Interviewer: The target is a transcriptional regulator with an XRE-family HTH domain, from Actinomycetota.

Target sequence: MVLLRRYIGGVLREYRAERNLTLHEVAKPARVSKGYLSEVERGKKEASSEVLAAVAAALDVPLSQIILDVGFKMAATEGIIPDSVPADLVDRYGSELVEL

Starting nanobody, numbered sequentially: QVQLVESGGGLVQPGGSLRLSCAASGFNFSSYDMYWVRQAPGKGPEWLSHMDDFFGITKYTDSVKGRFTISRDNAKNTLYLQMNSLKPDDTAVYYCVAIRIIPRLETYWGQGTQVTVSS

Designer: Every structure and outcome here is computed, and none is measured.

Interviewer: What happens with I102K and L105E, both in the nanobody's CDR3?

Designer: Predicted affinity falls sharply, and the starting design remains the reference. There, Ile102 lies against target Val11, Glu14, Tyr15 and Asp69, and Leu105 against target Leu89. The variant has no reliable placement on the target. Charging these hydrophobic contacts may be costly, but either mutation could be responsible.

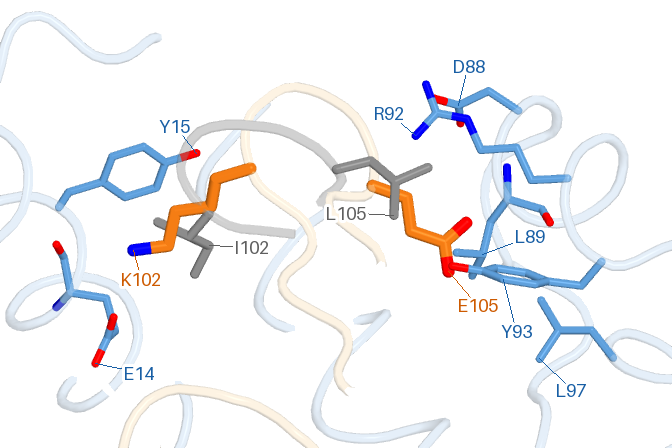
I102K and L105E laid onto the earlier pose near target Glu14, Tyr15 and Leu89, with old side chains gray, new ones orange and target residues blue. In every panel, a dashed line is a polar contact in that particular model; a bond that most other predictions lack is treated as absent in the text.

Interviewer: How about Y35W in CDR1 with I101F in CDR3?

Designer: This design ranks far lower. Tyr35 only grazes target Ile80 and Ile81, while Ile101 rests on target Asp69 and Phe72. With both enlarged, no dependable pose emerges, so crowding at either position is only a guess.

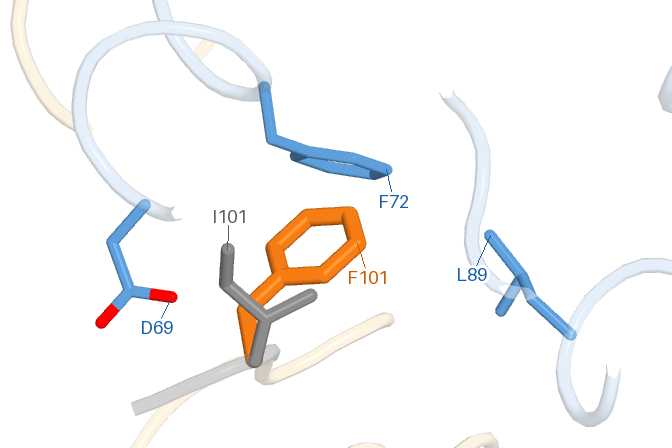
I101F laid onto the earlier pose beside target Asp69, Phe72 and Leu89.

Interviewer: And F54I alone, in CDR2?

Designer: It brings a large fall in predicted affinity. Phe54 covers target Gly10, Val11, Glu14 and Lys73, and with isoleucine the pose becomes uncertain. Glycine leaves an open patch on a helix, which probably suits a flat ring better than a branched side chain.

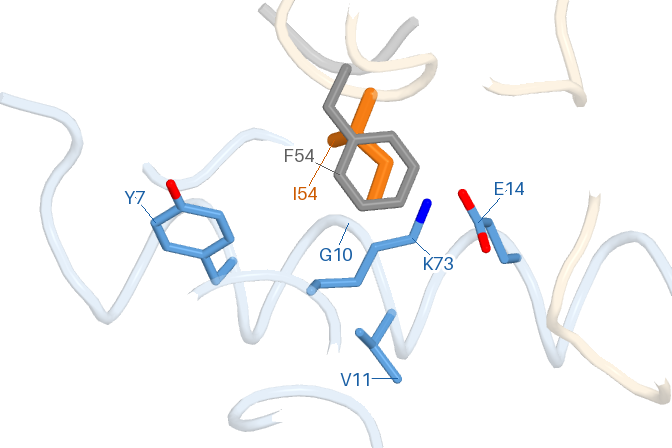
F54I with target Gly10, Val11, Glu14 and Lys73.

Interviewer: What does D53N do next door?

Designer: Predicted affinity rises, making this the reference. Asp53 forms a salt bridge with target Lys73 but sits close to the negative target Glu14. Neutral Asn53 still reaches the lysine through a hydrogen bond, so relief from repulsion seems to outweigh the lost salt bridge.

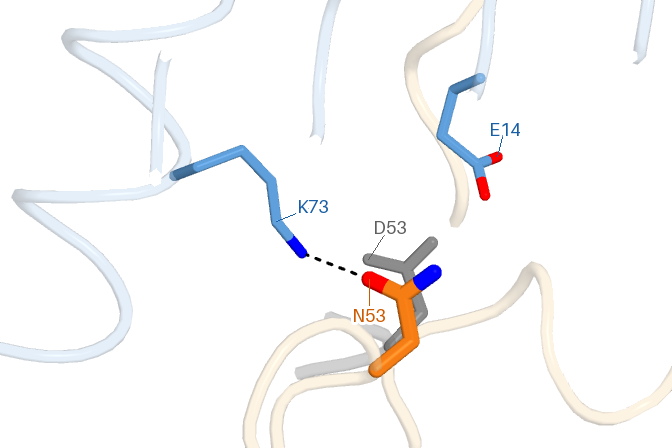
D53N with target Glu14 and Lys73.

Interviewer: Take I102N with T107I, in CDR3.

Designer: That ranks far below the reference. Thr107 has no consistent contact to lose, whereas Ile102 occupies the patch around target Val11 and Tyr15. The variant cannot be placed with confidence. I suspect the polar residue at 102, though it is not changed alone.

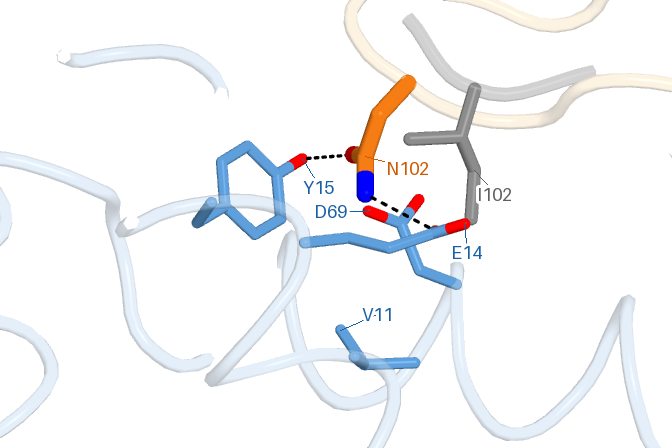
I102N with target Val11, Glu14, Tyr15 and Asp69.

Interviewer: What about I102V with P103G?

Designer: The design ranks higher and becomes the reference. Val102 keeps target Val11, Glu14 and Tyr15, trading Asp69 for Lys73. Pro103 rests on target Glu18, whereas the Gly103 backbone hydrogen-bonds to target Tyr15 and Asp69. Removing proline frees a backbone NH, which may help. The pose also shifts, adding a hydrogen bond from binder Ser31 to target Glu14 and a salt bridge from binder Asp52 to target Lys73, so neither mutation gets sole credit.

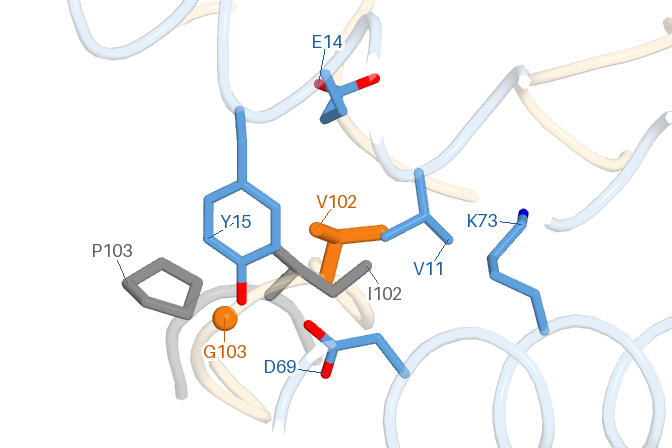
I102V and P103G near target Val11, Tyr15, Asp69 and Lys73, with the old binder laid onto the new pose.

Interviewer: Staying in CDR3, how do R100K and L105R fare?

Designer: Predicted affinity rises, and both are carried forward. Arg100's salt bridge with target Glu18 gives way to a lysine that only brushes Glu14 and Glu18. But Leu105, by now without a stable partner, becomes an arginine that lies on target Phe72 and hydrogen-bonds to target Ser84. As the pose moves, binder Lys59 meets target Glu78 and binder Ser31 loses its hydrogen bond. Arginine's reach is a plausible, unisolated source of the gain.

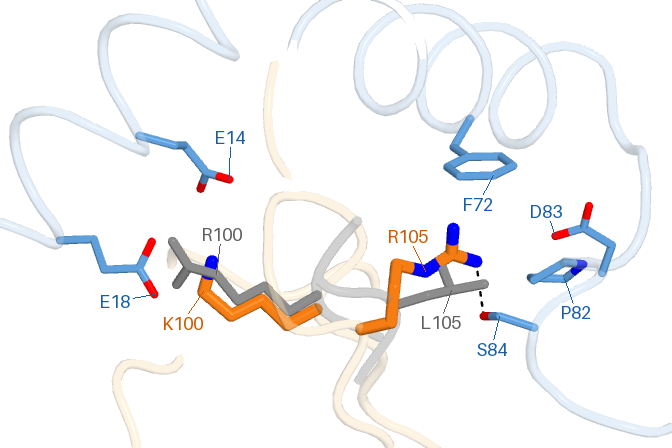
R100K and L105R with target Glu14, Glu18, Phe72 and Ser84.

Interviewer: What comes of S31Y in CDR1 with F54W?

Designer: Predicted affinity is essentially unchanged, so the reference stays. Tyr31, like the serine, hardly reaches target Glu14, and it skims Ala17. Trp54 keeps the phenylalanine's contacts, extends to target Tyr7 and hydrogen-bonds to Glu14, while binder Val102 loses target Lys73. A larger ring appears tolerated, with no net benefit in this pairing.

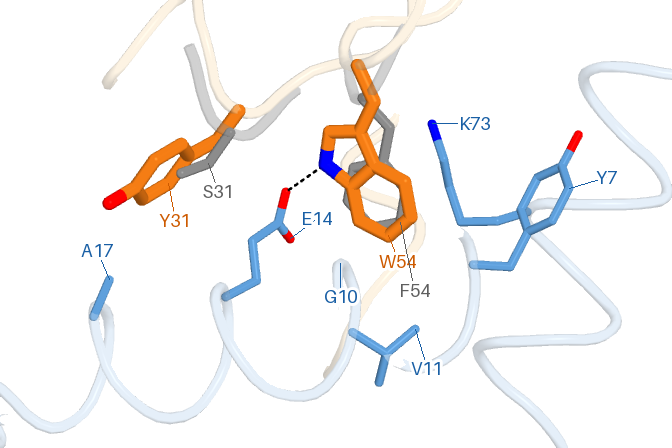
S31Y and F54W with target Tyr7, Gly10, Glu14 and Ala17.

Interviewer: And F54Q with F55D, in CDR2?

Designer: This one ranks lower. Gln54 hydrogen-bonds to the backbone of target Gly10 and still touches Lys73, but gives up Val11 and Glu14. Phe55 spans target Val2, Arg6 and Tyr7, while Asp55 keeps only Arg6, with a salt bridge. The new polar bonds apparently cannot repay the lost aromatic packing.

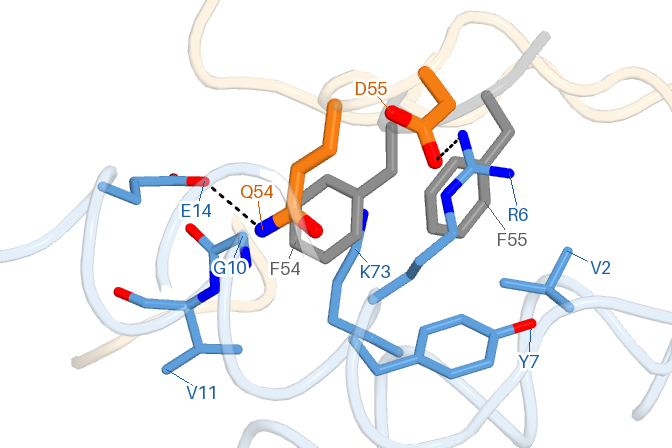
F54Q and F55D with target Val2, Arg6, Tyr7, Gly10 and Val11.

Interviewer: How does I101N do by itself?

Designer: Predicted affinity falls. Ile101 sits against target Phe72 and Lys73, and Asn101 retains just Phe72. Binder His50 also stops packing against target Ala76. An aromatic ring and a lysine's carbon chain probably prefer a hydrophobic neighbor to a small amide.

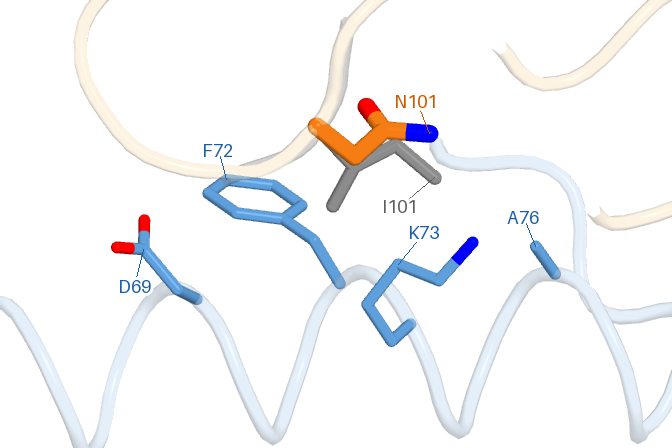
I101N with target Asp69, Phe72, Lys73 and Ala76.

Interviewer: What about K59W in CDR2 with R105Q?

Designer: Together they rank below the reference. Trp59 exchanges the lysine's contact with target Glu78 for Gly79 and Ile81. Gln105 loses the arginine's hydrogen bond to target Ser84 and scarcely meets Phe72, and binder Val102 loses target Lys73. Each mutation also removes a positive charge facing an acidic target, so either could matter.

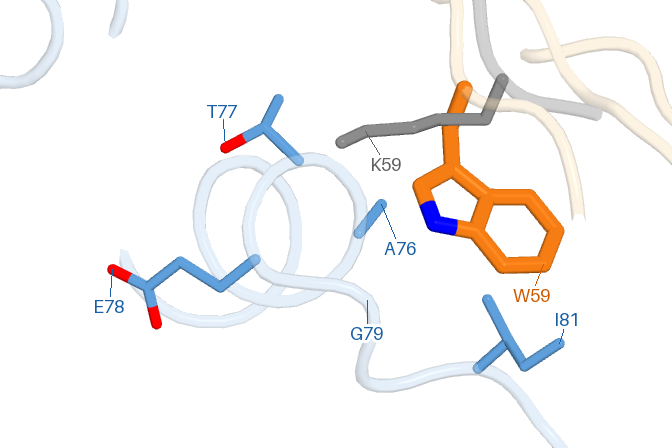
K59W with target Glu78, Gly79 and Ile81.

Interviewer: Suppose I101N is paired with G103W.

Designer: Predicted affinity falls a long way. Asn101 hydrogen-bonds to target Lys73 but leaves Phe72. Trp103 preserves the glycine's backbone bonds and adds packing on target Tyr15 and Gln65. Yet the pose shifts, and binder Ile57, Lys59 and Val102 lose target Thr77, Glu78 and Lys73, respectively. I101N is already unfavorable alone, and the bulky ring may add to the damage by displacing the binder.

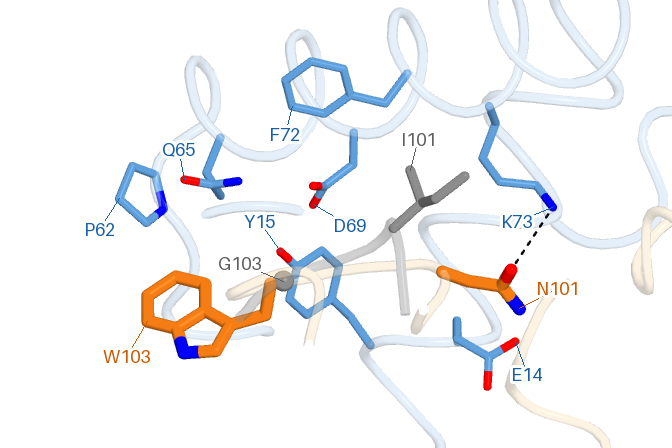
I101N and G103W with target Tyr15, Gln65, Asp69, Phe72 and Lys73.

Interviewer: Where does F54S with I57L, both in CDR2, land?

Designer: Far lower in the ranking. Ser54 offers a hydrogen bond to target Glu14 in place of all the ring's packing. Leu57 keeps the isoleucine's contact with target Thr77 and adds Val2, while the pose moves and binder Lys59 leaves target Glu78. Given F54I, losing the ring is the likelier cause.

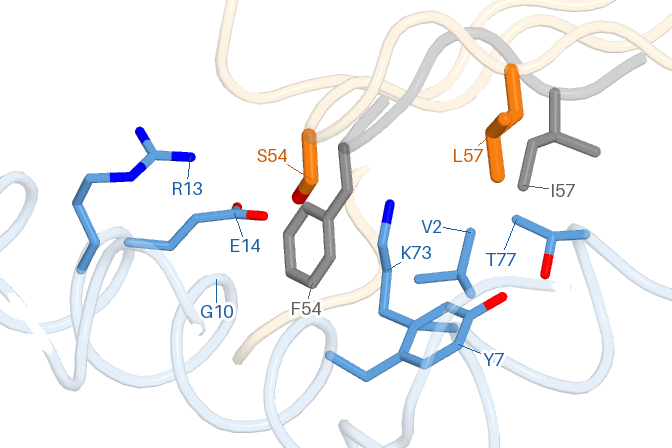
F54S and I57L with target Val2, Gly10, Glu14, Lys73 and Thr77.

Interviewer: And D52M in CDR2 with I101Y?

Designer: The fall in predicted affinity is large. Met52 leans on target Tyr7 and Lys73, without the aspartate's salt bridge to Lys73 or its contact with Thr77. Tyr101 keeps the isoleucine's partners, target Phe72 and Lys73. In the altered pose, binder His50 loses its hydrogen bond to target Ala76, and binder Phe54 and Phe55 lose target Val11 and Val2. The missing salt bridge may explain this, though the tyrosine could contribute.

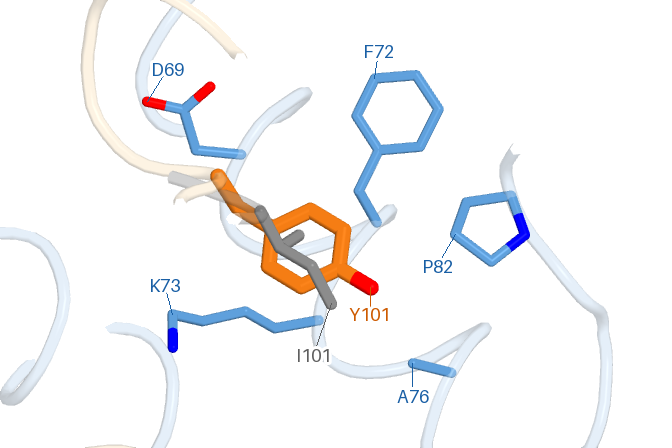
I101Y with target Phe72, Lys73 and Ala76.

Interviewer: How do F55Y and K59Y compare with the reference?

Designer: They rank lower. Tyr55 stays on target Arg6 and hydrogen-bonds to its backbone, but drops the phenylalanine's contacts with Val2 and Tyr7. Tyr59 touches target Gly79 instead of Glu78. The hydroxyl may draw ring 55 away from its hydrophobic partners, although losing Lys59 could also cost something.

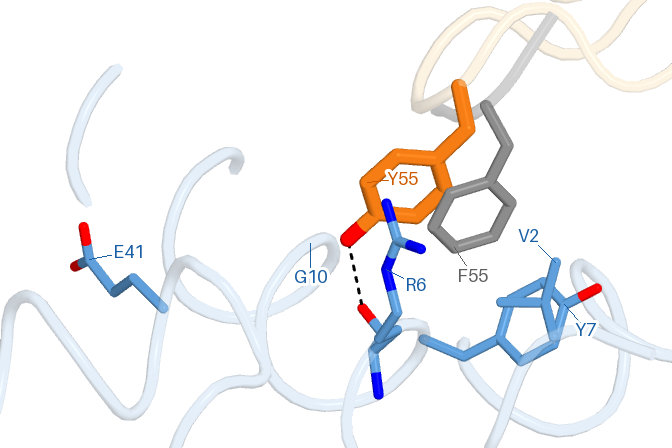
F55Y with target Val2, Arg6 and Tyr7.

Interviewer: What happens when I101F comes with T107A?

Designer: The ranking holds about level, and the reference is kept. Phe101 retains target Phe72 and Lys73 and adds Ala76, while Ala107 loses the threonine's contact with target Val85. The pose shifts, with binder Ser31 bonding to target Glu14 and binder Val102 leaving target Lys73. Phenylalanine can evidently fit at 101, so the earlier loss with Y35W may reflect the tryptophan or that earlier setting.

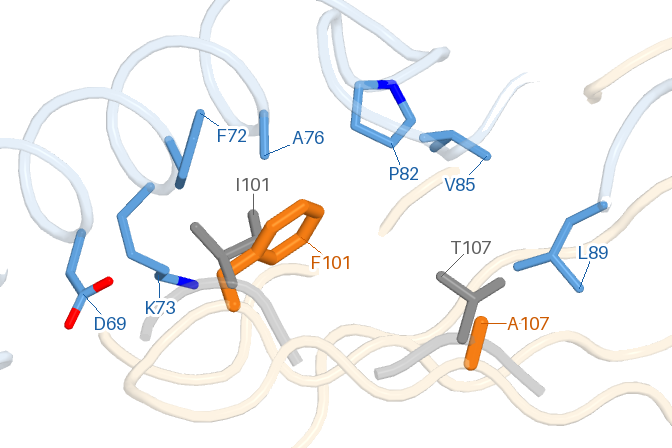
I101F and T107A with target Phe72, Lys73, Ala76 and Val85.

Interviewer: What is the result of N53W with F54K?

Designer: Predicted affinity falls steeply. The mutations replace both the asparagine that hydrogen-bonds to target Lys73 and the ring over target Gly10 and Val11. No trustworthy pose remains, so there are no new contacts to interpret, but the result fits the other losses of an aromatic at 54.

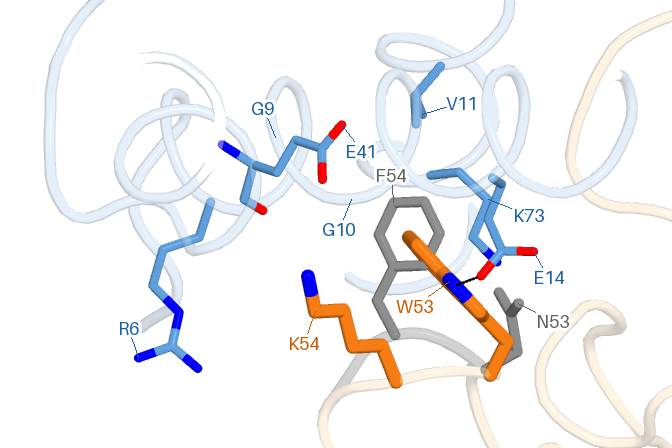
N53W and F54K with target Gly10, Val11, Glu14 and Lys73.

Interviewer: And G103R on its own?

Designer: It ranks lower. Arg103 lies against target Tyr15 and Glu18, forms a salt bridge with Glu18 and keeps the backbone bond to Asp69. However, the glycine's bond to Tyr15 is gone, and the new charge sits near target Arg19. That repulsion may outweigh the salt bridge.

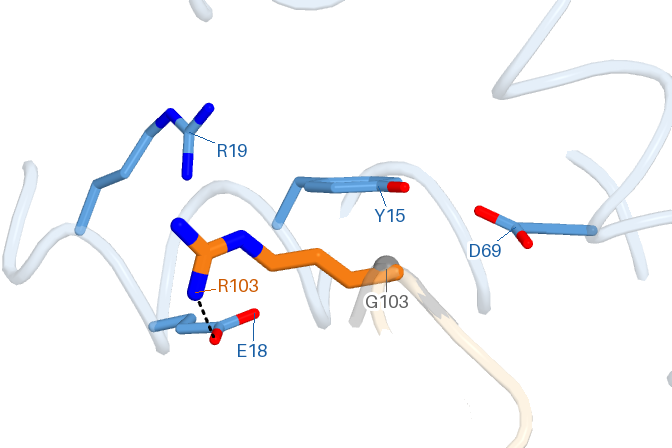
G103R with target Tyr15, Glu18, Arg19 and Asp69.

Interviewer: What about S31R with G103V?

Designer: Predicted affinity rises, and this becomes the reference. Where Ser31 barely reaches target Glu14, Arg31 stretches along Glu14, Ala17 and Glu18, forming a salt bridge with Glu18. Val103 also gives up the backbone bond to target Tyr15, but keeps the one to Asp69 and nestles against Glu14, Tyr15 and Glu18 without bringing a charge near Arg19. The pose shifts, binder Arg104 pairs with target Glu18, and binder Trp109 leaves target Leu89. Both mutations look helpful, but their shares cannot be separated.

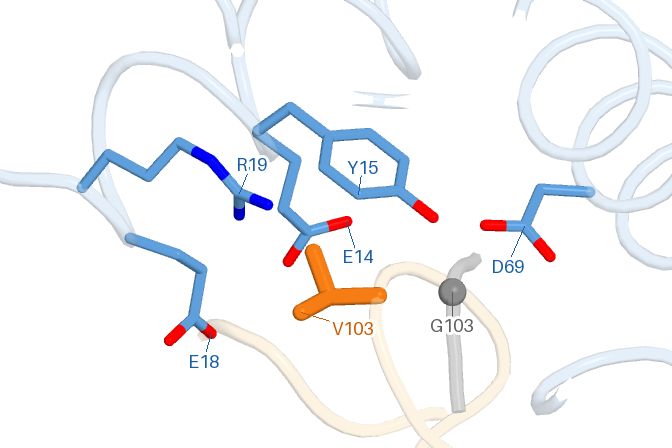
G103V with target Glu14, Tyr15, Glu18, Arg19 and Asp69.

Interviewer: Which design is best overall?

Designer: That one, carrying S31R, D53N, R100K, I102V, P103V and L105R. It ranks far above the start, and its predicted interface is confident.

Final sequence: QVQLVESGGGLVQPGGSLRLSCAASGFNFSRYDMYWVRQAPGKGPEWLSHMDNFFGITKYTDSVKGRFTISRDNAKNTLYLQMNSLKPDDTAVYYCVAIKIVVRRETYWGQGTQVTVSS

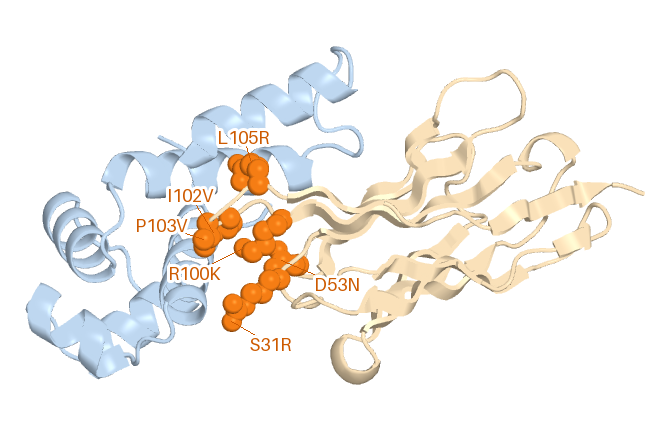
The whole final complex, with the target pale blue, the binder pale orange and side chains that differ from the start as orange spheres.

Interviewer: So what does this target want from a binder?

Designer: The predictions favor hydrophobic packing on its helices, surrounded by matched charges. Binder position 54 needs an aromatic ring over target Gly10 and Val11, and Phe55 suits target Val2, Arg6 and Tyr7. Position 101 favors a hydrophobic residue such as isoleucine against target Phe72. Compact valines at 102 and 103 fit around target Tyr15, with the backbone of 103 bonding to target Asp69.

Target Lys73 is met by binder Asp33, Asp52 and Asn53, the neutral amide being preferred at 53, near target Glu14. The acidic patch of target Glu14 and Glu18 takes binder Arg31, Lys100 and Arg104. Binder Arg105 ends up pairing with target Asp69 while lying against target Phe72, Gly94, Ser95 and Val98.

The predictions argue against a nonaromatic residue at 54, asparagine at 101 and arginine at 103. On evidence from paired mutations only, they also disfavor polar residues at 55 or 102, tryptophan at 103, and giving up Asp52 or Lys59. Here, an added hydrogen bond or salt bridge seldom makes up for lost hydrophobic packing.